Nanobody design against an ACB domain-containing protein from Polarella glacialis

The target was an ACB domain-containing protein from Polarella glacialis, possibly a single domain of it: MAGLEERYQKAVAFVGAWDAGKTMPNDRKLLCYGFFKQAAVGDVDSDQPYAVQFEKRSKWDAWNAVKGMSKEDAMKNYIEELEKQIKDFDPQNSGF

The starting nanobody, numbered sequentially like the target, was: QVQLVESGGGLVQAGGSLRLSCGASGTIANAFALGWYRQASGKQRELVASIIGPNVLNYADSVKGRFTISRDNAKNTVYLQMNSLKPEDTAVYYCKAYFYRGGIFTEYWGQGTQVTVSS

Predicted structure:
Amino acid sequence: MAGLEERYQKAVAFVGAWDAGKTMPNDRKLLCYGFFKQAAVGDVDSDQPYAVQFEKRSKWDAWNAVKGMSKEDAMKNYIEELEKQIKDFDPQNSGF
Amino acid sequence: QVQLVESGGGLVQAGGSLRLSCGASGTIANAFALGWYRQASGKQRELVASIIGPNVLNYADSVKGRFTISRDNAKNTVYLQMNSLKPEDTAVYYCKAYFYRGGIFTEYWGQGTQVTVSS
Repeated sequence: MAGLEERYQKAVAFVGAWDAGKTMPNDRKLLCYGFFKQAAVGDVDSDQPYAVQFEKRSKWDAWNAVKGMSKEDAMKNYIEELEKQIKDFDPQNSGF
Repeated sequence: QVQLVESGGGLVQAGGSLRLSCGASGTIANAFALGWYRQASGKQRELVASIIGPNVLNYADSVKGRFTISRDNAKNTVYLQMNSLKPEDTAVYYCKAYFYRGGIFTEYWGQGTQVTVSS
């Protein structure tokens, strides 16, 4: 747990400074977003936004898709997804 | 438009096994999430298992170690292998597919298949 949480926090910090992540396809960004919210907050407990609120709705739906996932698993999956994104889109980067 | 059709439900004794299949009328390879939900009489529909992205598996605590979700992209089919079944698993089981296209999610549901576990 302690080592996992430390690695997770490094991953979150990495994403904040990662230029290639800014041009990532939206579906890949939303995977990380869902895991991030599940790890940080737990299950989504708000109502689904109206469909015309595109950005809010997409973020909510991504979070809702991981509802029920434990904090520990959400952190592990965030790290794993980020490692895959680095490999797929920025393979020369040594990572976090 | 994707149509989902569940099959494989039925009556089974406690301790037994069933394998549910969910056939899709279109590709599931690019689905954001695929899942199985269940609804027991008089209760809310609950998540049983899901595949998120290409390979992240998520299970309800009540089924961990007993149920396995899987997919066959070539056959556009999602499976739920249910082992060590208990009477509490009795429910209508629904397949769900979640797609992200054009900036929005669209969800599709099957019509459901009944699973009844007798003691």

All structures and binding outcomes described here were computed by a model rather than measured.

The mutation Y100→R in the nanobody's CDR3 was predicted to impair binding. The tyrosine had rested against target N26, D27 and L30, and with arginine the complex could not be modelled reliably. A possible salt bridge to target D27 was apparently no substitute for the flat ring.

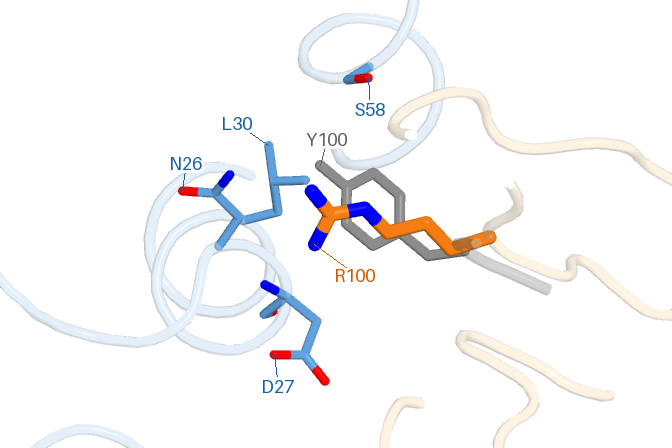
Y100→R beside target N26, D27, L30 and S58, with the old side chain gray, the new one orange and target residues blue. Only one of the repeated predictions is pictured each time, with dashes for its possible hydrogen bonds; some don't hold up in repeat predictions, and the text doesn't count them.

F32→M in CDR1, together with G53→I in CDR2, underperformed the starting design in silico. F32 had filled a hydrophobic patch formed by target L30, L31, A62 and A65, while G53 only grazed target L31. The variant had no dependable pose, and either the lost ring or crowding by isoleucine could have been responsible.

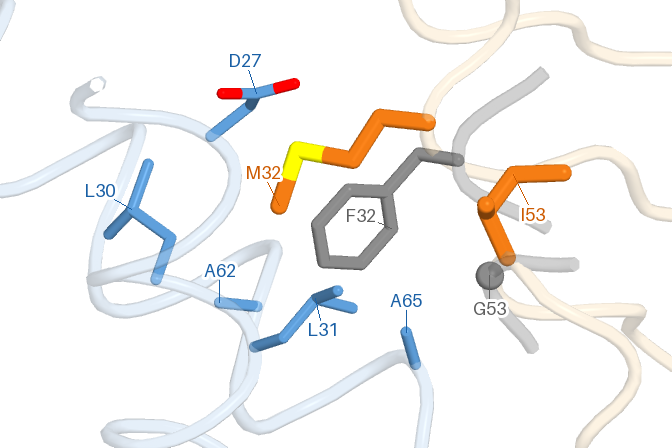
F32→M and G53→I with target D27, L30, L31, A62 and A65.

With F105→D in CDR3, predicted affinity fell. The phenylalanine had lain against target S58, D61 and A62, whereas aspartate left the binding geometry uncertain. It removed nonpolar surface and probably brought a negative charge too close to target D61.

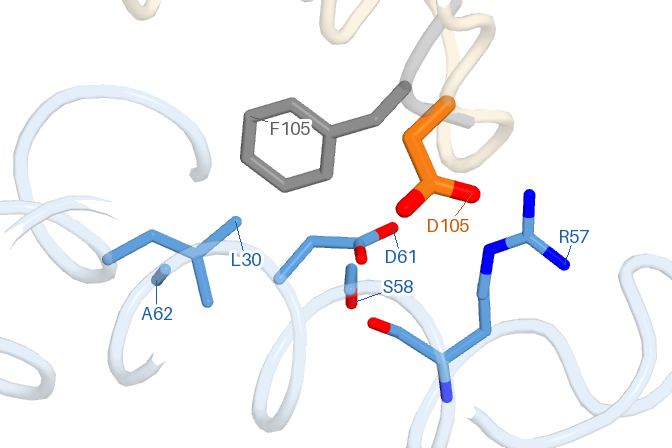
F105→D near target L30, R57, S58, D61 and A62.

F32→A weakened the modelled interaction, and no convincing pose remained. A methyl group could hardly span target L30, L31, A62 and A65 as the ring had, which suggested that this patch needed a large hydrophobic partner.

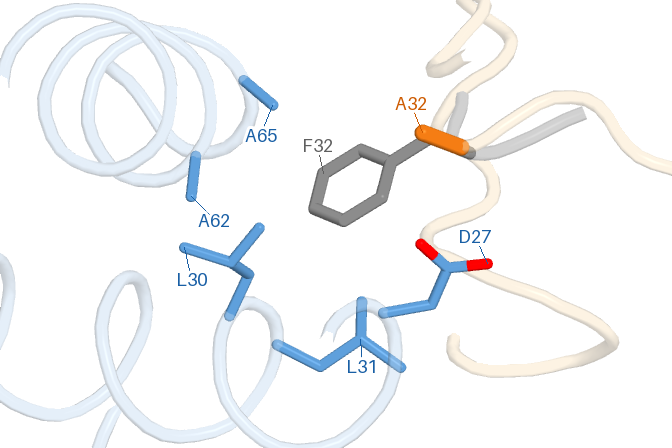
F32→A with target D27, L30, L31, A62 and A65.

Pairing Y100→W with F105→W was predicted to impair binding. The original rings had covered target N26, D27 and L30, and target S58, D61 and A62, respectively. The tryptophans could not be placed reliably, perhaps because one or both were too bulky.

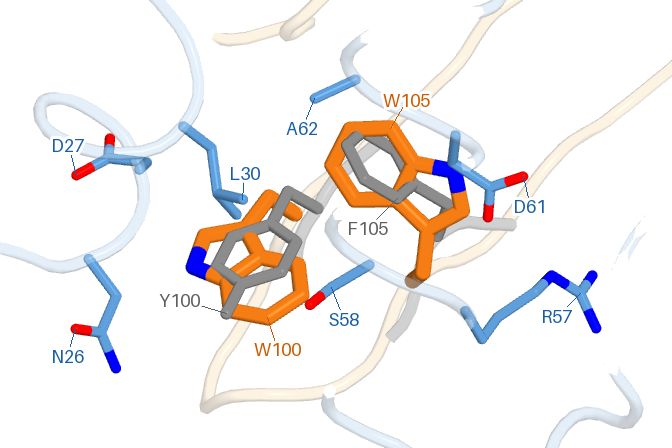
Y100→W and F105→W among target N26, D27, L30, R57, S58, D61 and A62.

F105→Y underperformed in silico. One added hydroxyl turned a ring seated on target S58, D61 and A62 into an uncertain pose. The site may have lacked room or a hydrogen-bonding partner for that group.

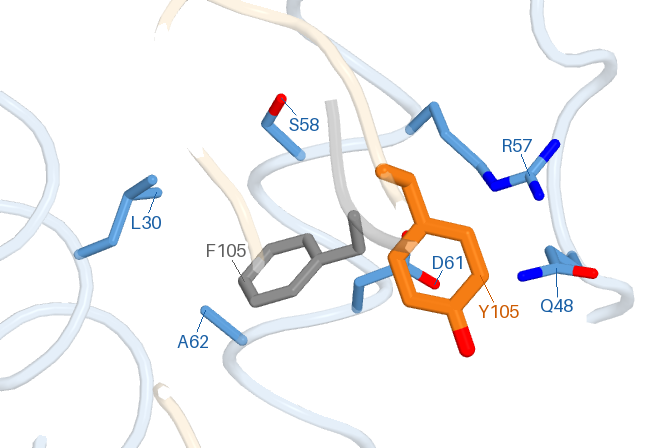
F105→Y, overlaid on the earlier design's pose, with target L30, Q48, R57, S58, D61 and A62.

Predicted affinity dropped with Y100→I. The model no longer settled on a pose, suggesting that a short, branched hydrophobe could not reproduce the tyrosine's fit over target N26, D27 and L30.

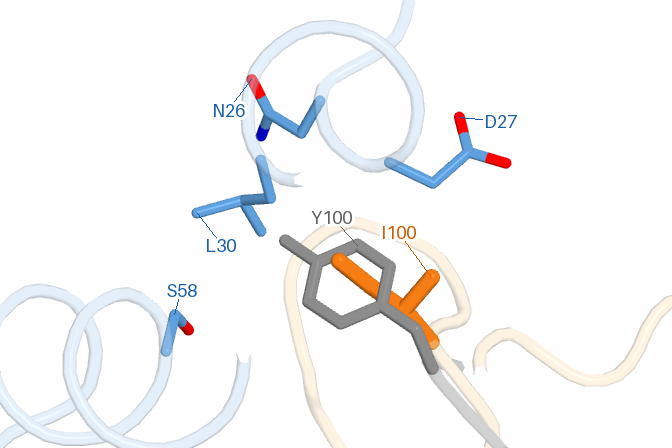
Y100→I beside target N26, D27, L30 and S58.

S50→R in CDR2 made the modelled interaction much stronger. Serine had hardly reached target A65. Arginine hydrogen-bonded to the backbone of target A65 and K67 and lay against target V66, where a helix gives way to a loop. Helix ends expose backbone carbonyls, which probably suited the long, positively charged donor. This variant became the working design.

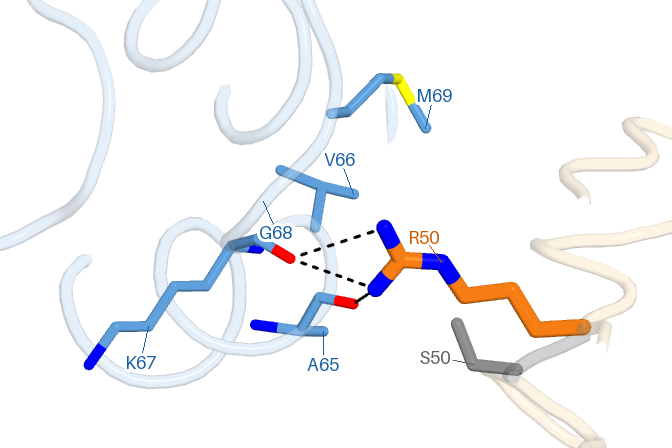
S50→R with target A65, V66, K67, G68 and M69.

The reversion R50→S, combined with N55→S in CDR2, was predicted to impair binding. Position 50 lost both backbone hydrogen bonds and its packing on target V66. S55 formed a hydrogen bond to target K84, which asparagine had only brushed along with target E80, but this apparently did not make up for losing the arginine.

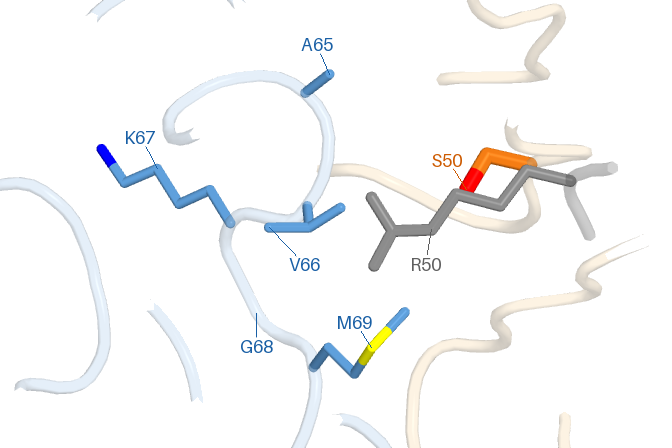
R50→S with target A65, V66, K67, G68 and M69.

Y100→A with F105→I sharply lowered predicted affinity. Alanine kept only target D27 of the tyrosine's three partners. F105, which in the working design also reached target L30, gave way to an isoleucine that held target L30, D61 and A62 but lost S58. Elsewhere, binder N58 left target M69, while binder N55 and Y98 gained hydrogen bonds to target K84 and N64, and binder I104 met target F54. Reduced coverage by CDR3 was a plausible cause, though the two mutations could not be separated.

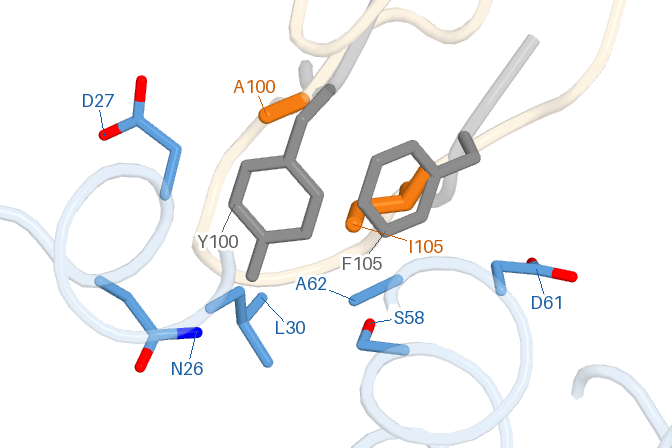
Y100→A and F105→I with target N26, D27, L30, S58, D61 and A62.

R50→K greatly underperformed the working design in silico. Arginine's hold on target A65, V66 and K67 gave way to an unreliable pose. Since lysine kept the charge, the broad guanidinium group seemed to matter as well.

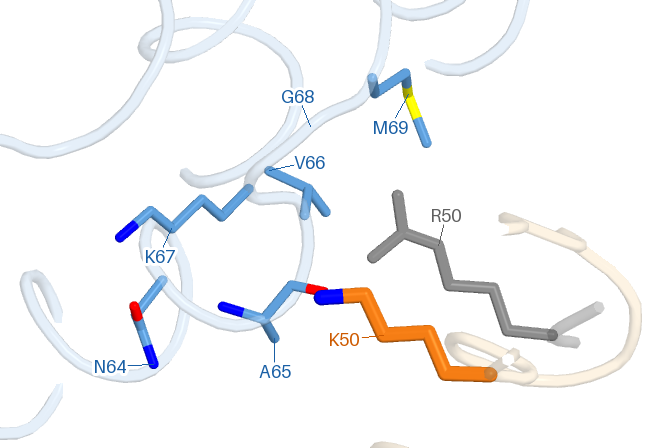
R50→K near target N64, A65, V66, K67, G68 and M69.

The modelled interaction became much weaker with F105→R. The ring had packed against target L30, S58, D61 and A62, and no trustworthy pose emerged with arginine. Despite the acidic target D61, this site appeared to prefer a nonpolar side chain.

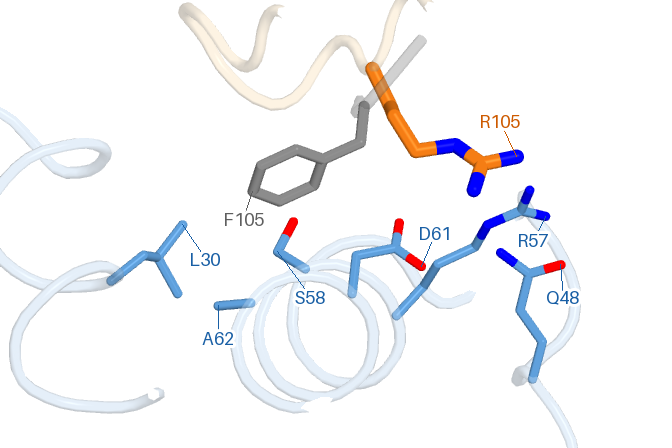
F105→R near target L30, Q48, R57, S58, D61 and A62.

Y98→W in CDR3 was predicted to impair binding. Tyrosine had rested on target A65, whereas tryptophan contacted target D61 instead. The larger ring may have fitted poorly against this helix.

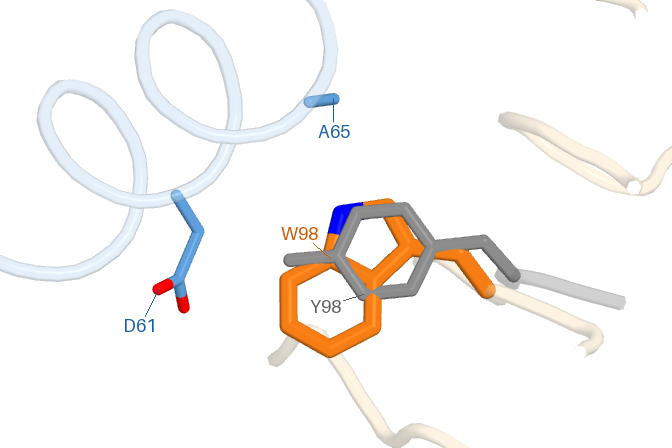
Y98→W with target D61 and A65.

Y98→L was predicted to improve binding. Leucine made only marginal contact with target A65, less than tyrosine had, so direct contacts did not explain the gain. Taken with the tryptophan result, it suggested that less bulk here let neighboring residues sit better. The mutation joined R50 in the working design.

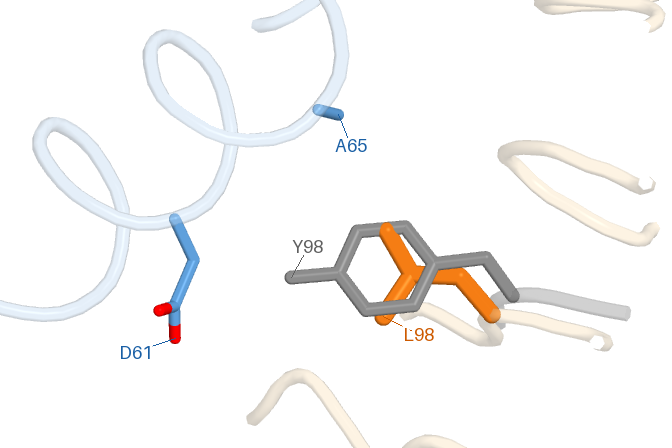
Y98→L with target D61 and A65.

With G103→R and F105→M, both in CDR3, predicted affinity rose. Position 103 traded a backbone hydrogen bond to target S58 for packing on target F54, an aromatic surface that can suit arginine. Methionine kept target D61 and A62 but released L30 and S58. Binder F32, P54 and V56 also gained contacts with target D27, R28 and E80, respectively, hinting at a small shift in the pose. Neither mutation was tested alone, so the credit belonged to the pair, and both were carried forward.

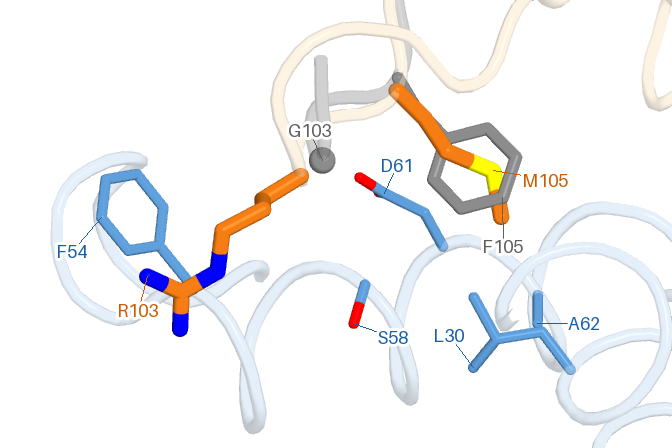
G103→R and F105→M with target L30, F54, S58, D61 and A62.

R50→K, made in the updated working design, caused a large fall in predicted affinity. This time lysine kept the hydrogen bonds to the backbone of target A65 and K67, but it lost the packing on target V66. Binder P54 and V56 also left target R28 and E80, while binder N55 gained a hydrogen bond to target K84. Arginine therefore seemed to contribute shape and packing beyond its hydrogen bonds.

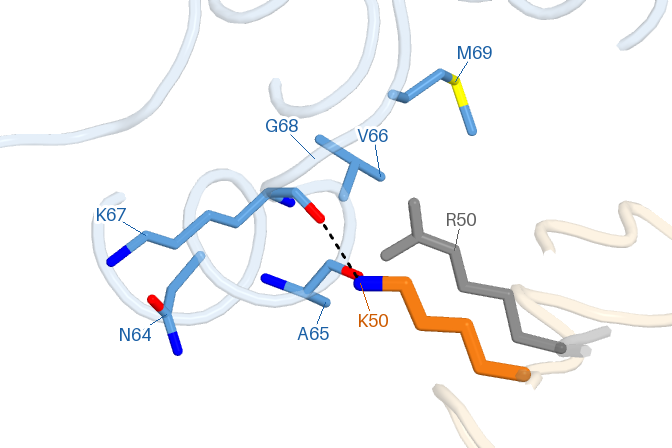
R50→K with target N64, A65, V66, K67, G68 and M69.

N58→G in CDR2 left predicted binding essentially unchanged. Asparagine had touched target M69, and glycine made no lasting contact. Binder F32, P54 and V56 lost target D27, R28 and E80, while binder I52 and Y100 picked up target A65 and S58, and binder N55 hydrogen-bonded to target K84. These changes may have balanced out, and the working design kept its asparagine.

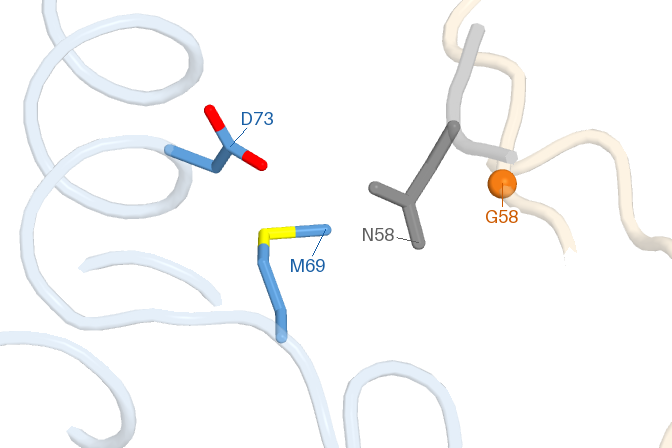
N58→G near target M69 and D73.

The best design overall carried S50→R, Y98→L, G103→R and F105→M. It far outperformed the starting nanobody in silico and had a confidently modelled interface. Its sequence was: QVQLVESGGGLVQAGGSLRLSCGASGTIANAFALGWYRQASGKQRELVARIIGPNVLNYADSVKGRFTISRDNAKNTVYLQMNSLKPEDTAVYYCKALFYRGRIMTEYWGQGTQVTVSS

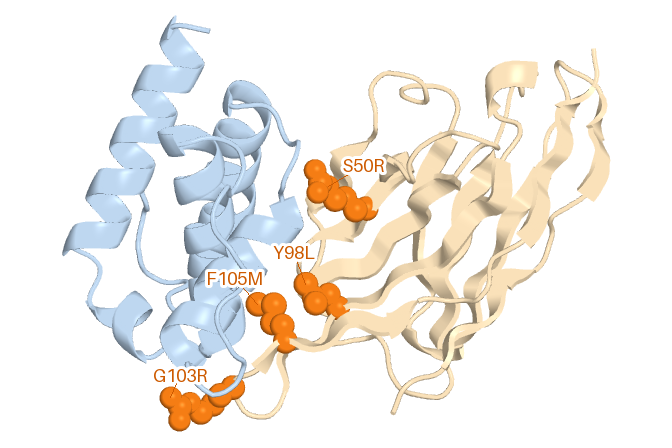
The whole final complex, with the target pale blue, the binder pale orange and side chains that differ from the start as orange spheres.

The predictions most clearly favored arginine at binder position 50, bonding to the backbone of target A65 and K67 while packing on V66. They also favored keeping binder F32 on the hydrophobic patch of target L30, L31, A62 and A65, and binder Y100 over target N26, D27 and L30. Position 105 appeared to want a fairly large nonpolar side chain against target D61 and A62, either phenylalanine or methionine, the latter seen only alongside binder R103 on target F54. At position 98, leucine was preferred to either aromatic residue tested.

Binder I52 and V56 added hydrophobic contact around target F35, and binder I104 lay against target A51 and R57, though none of the three was varied. Binder N58 appeared dispensable. The predictions argued against lysine or serine at binder position 50, shrinking F32, replacing Y100, tryptophan at 98, and a charge or hydroxyl at 105. Around the acidic target residues D27 and D61, they favored a close fit over simply supplying the opposite charge.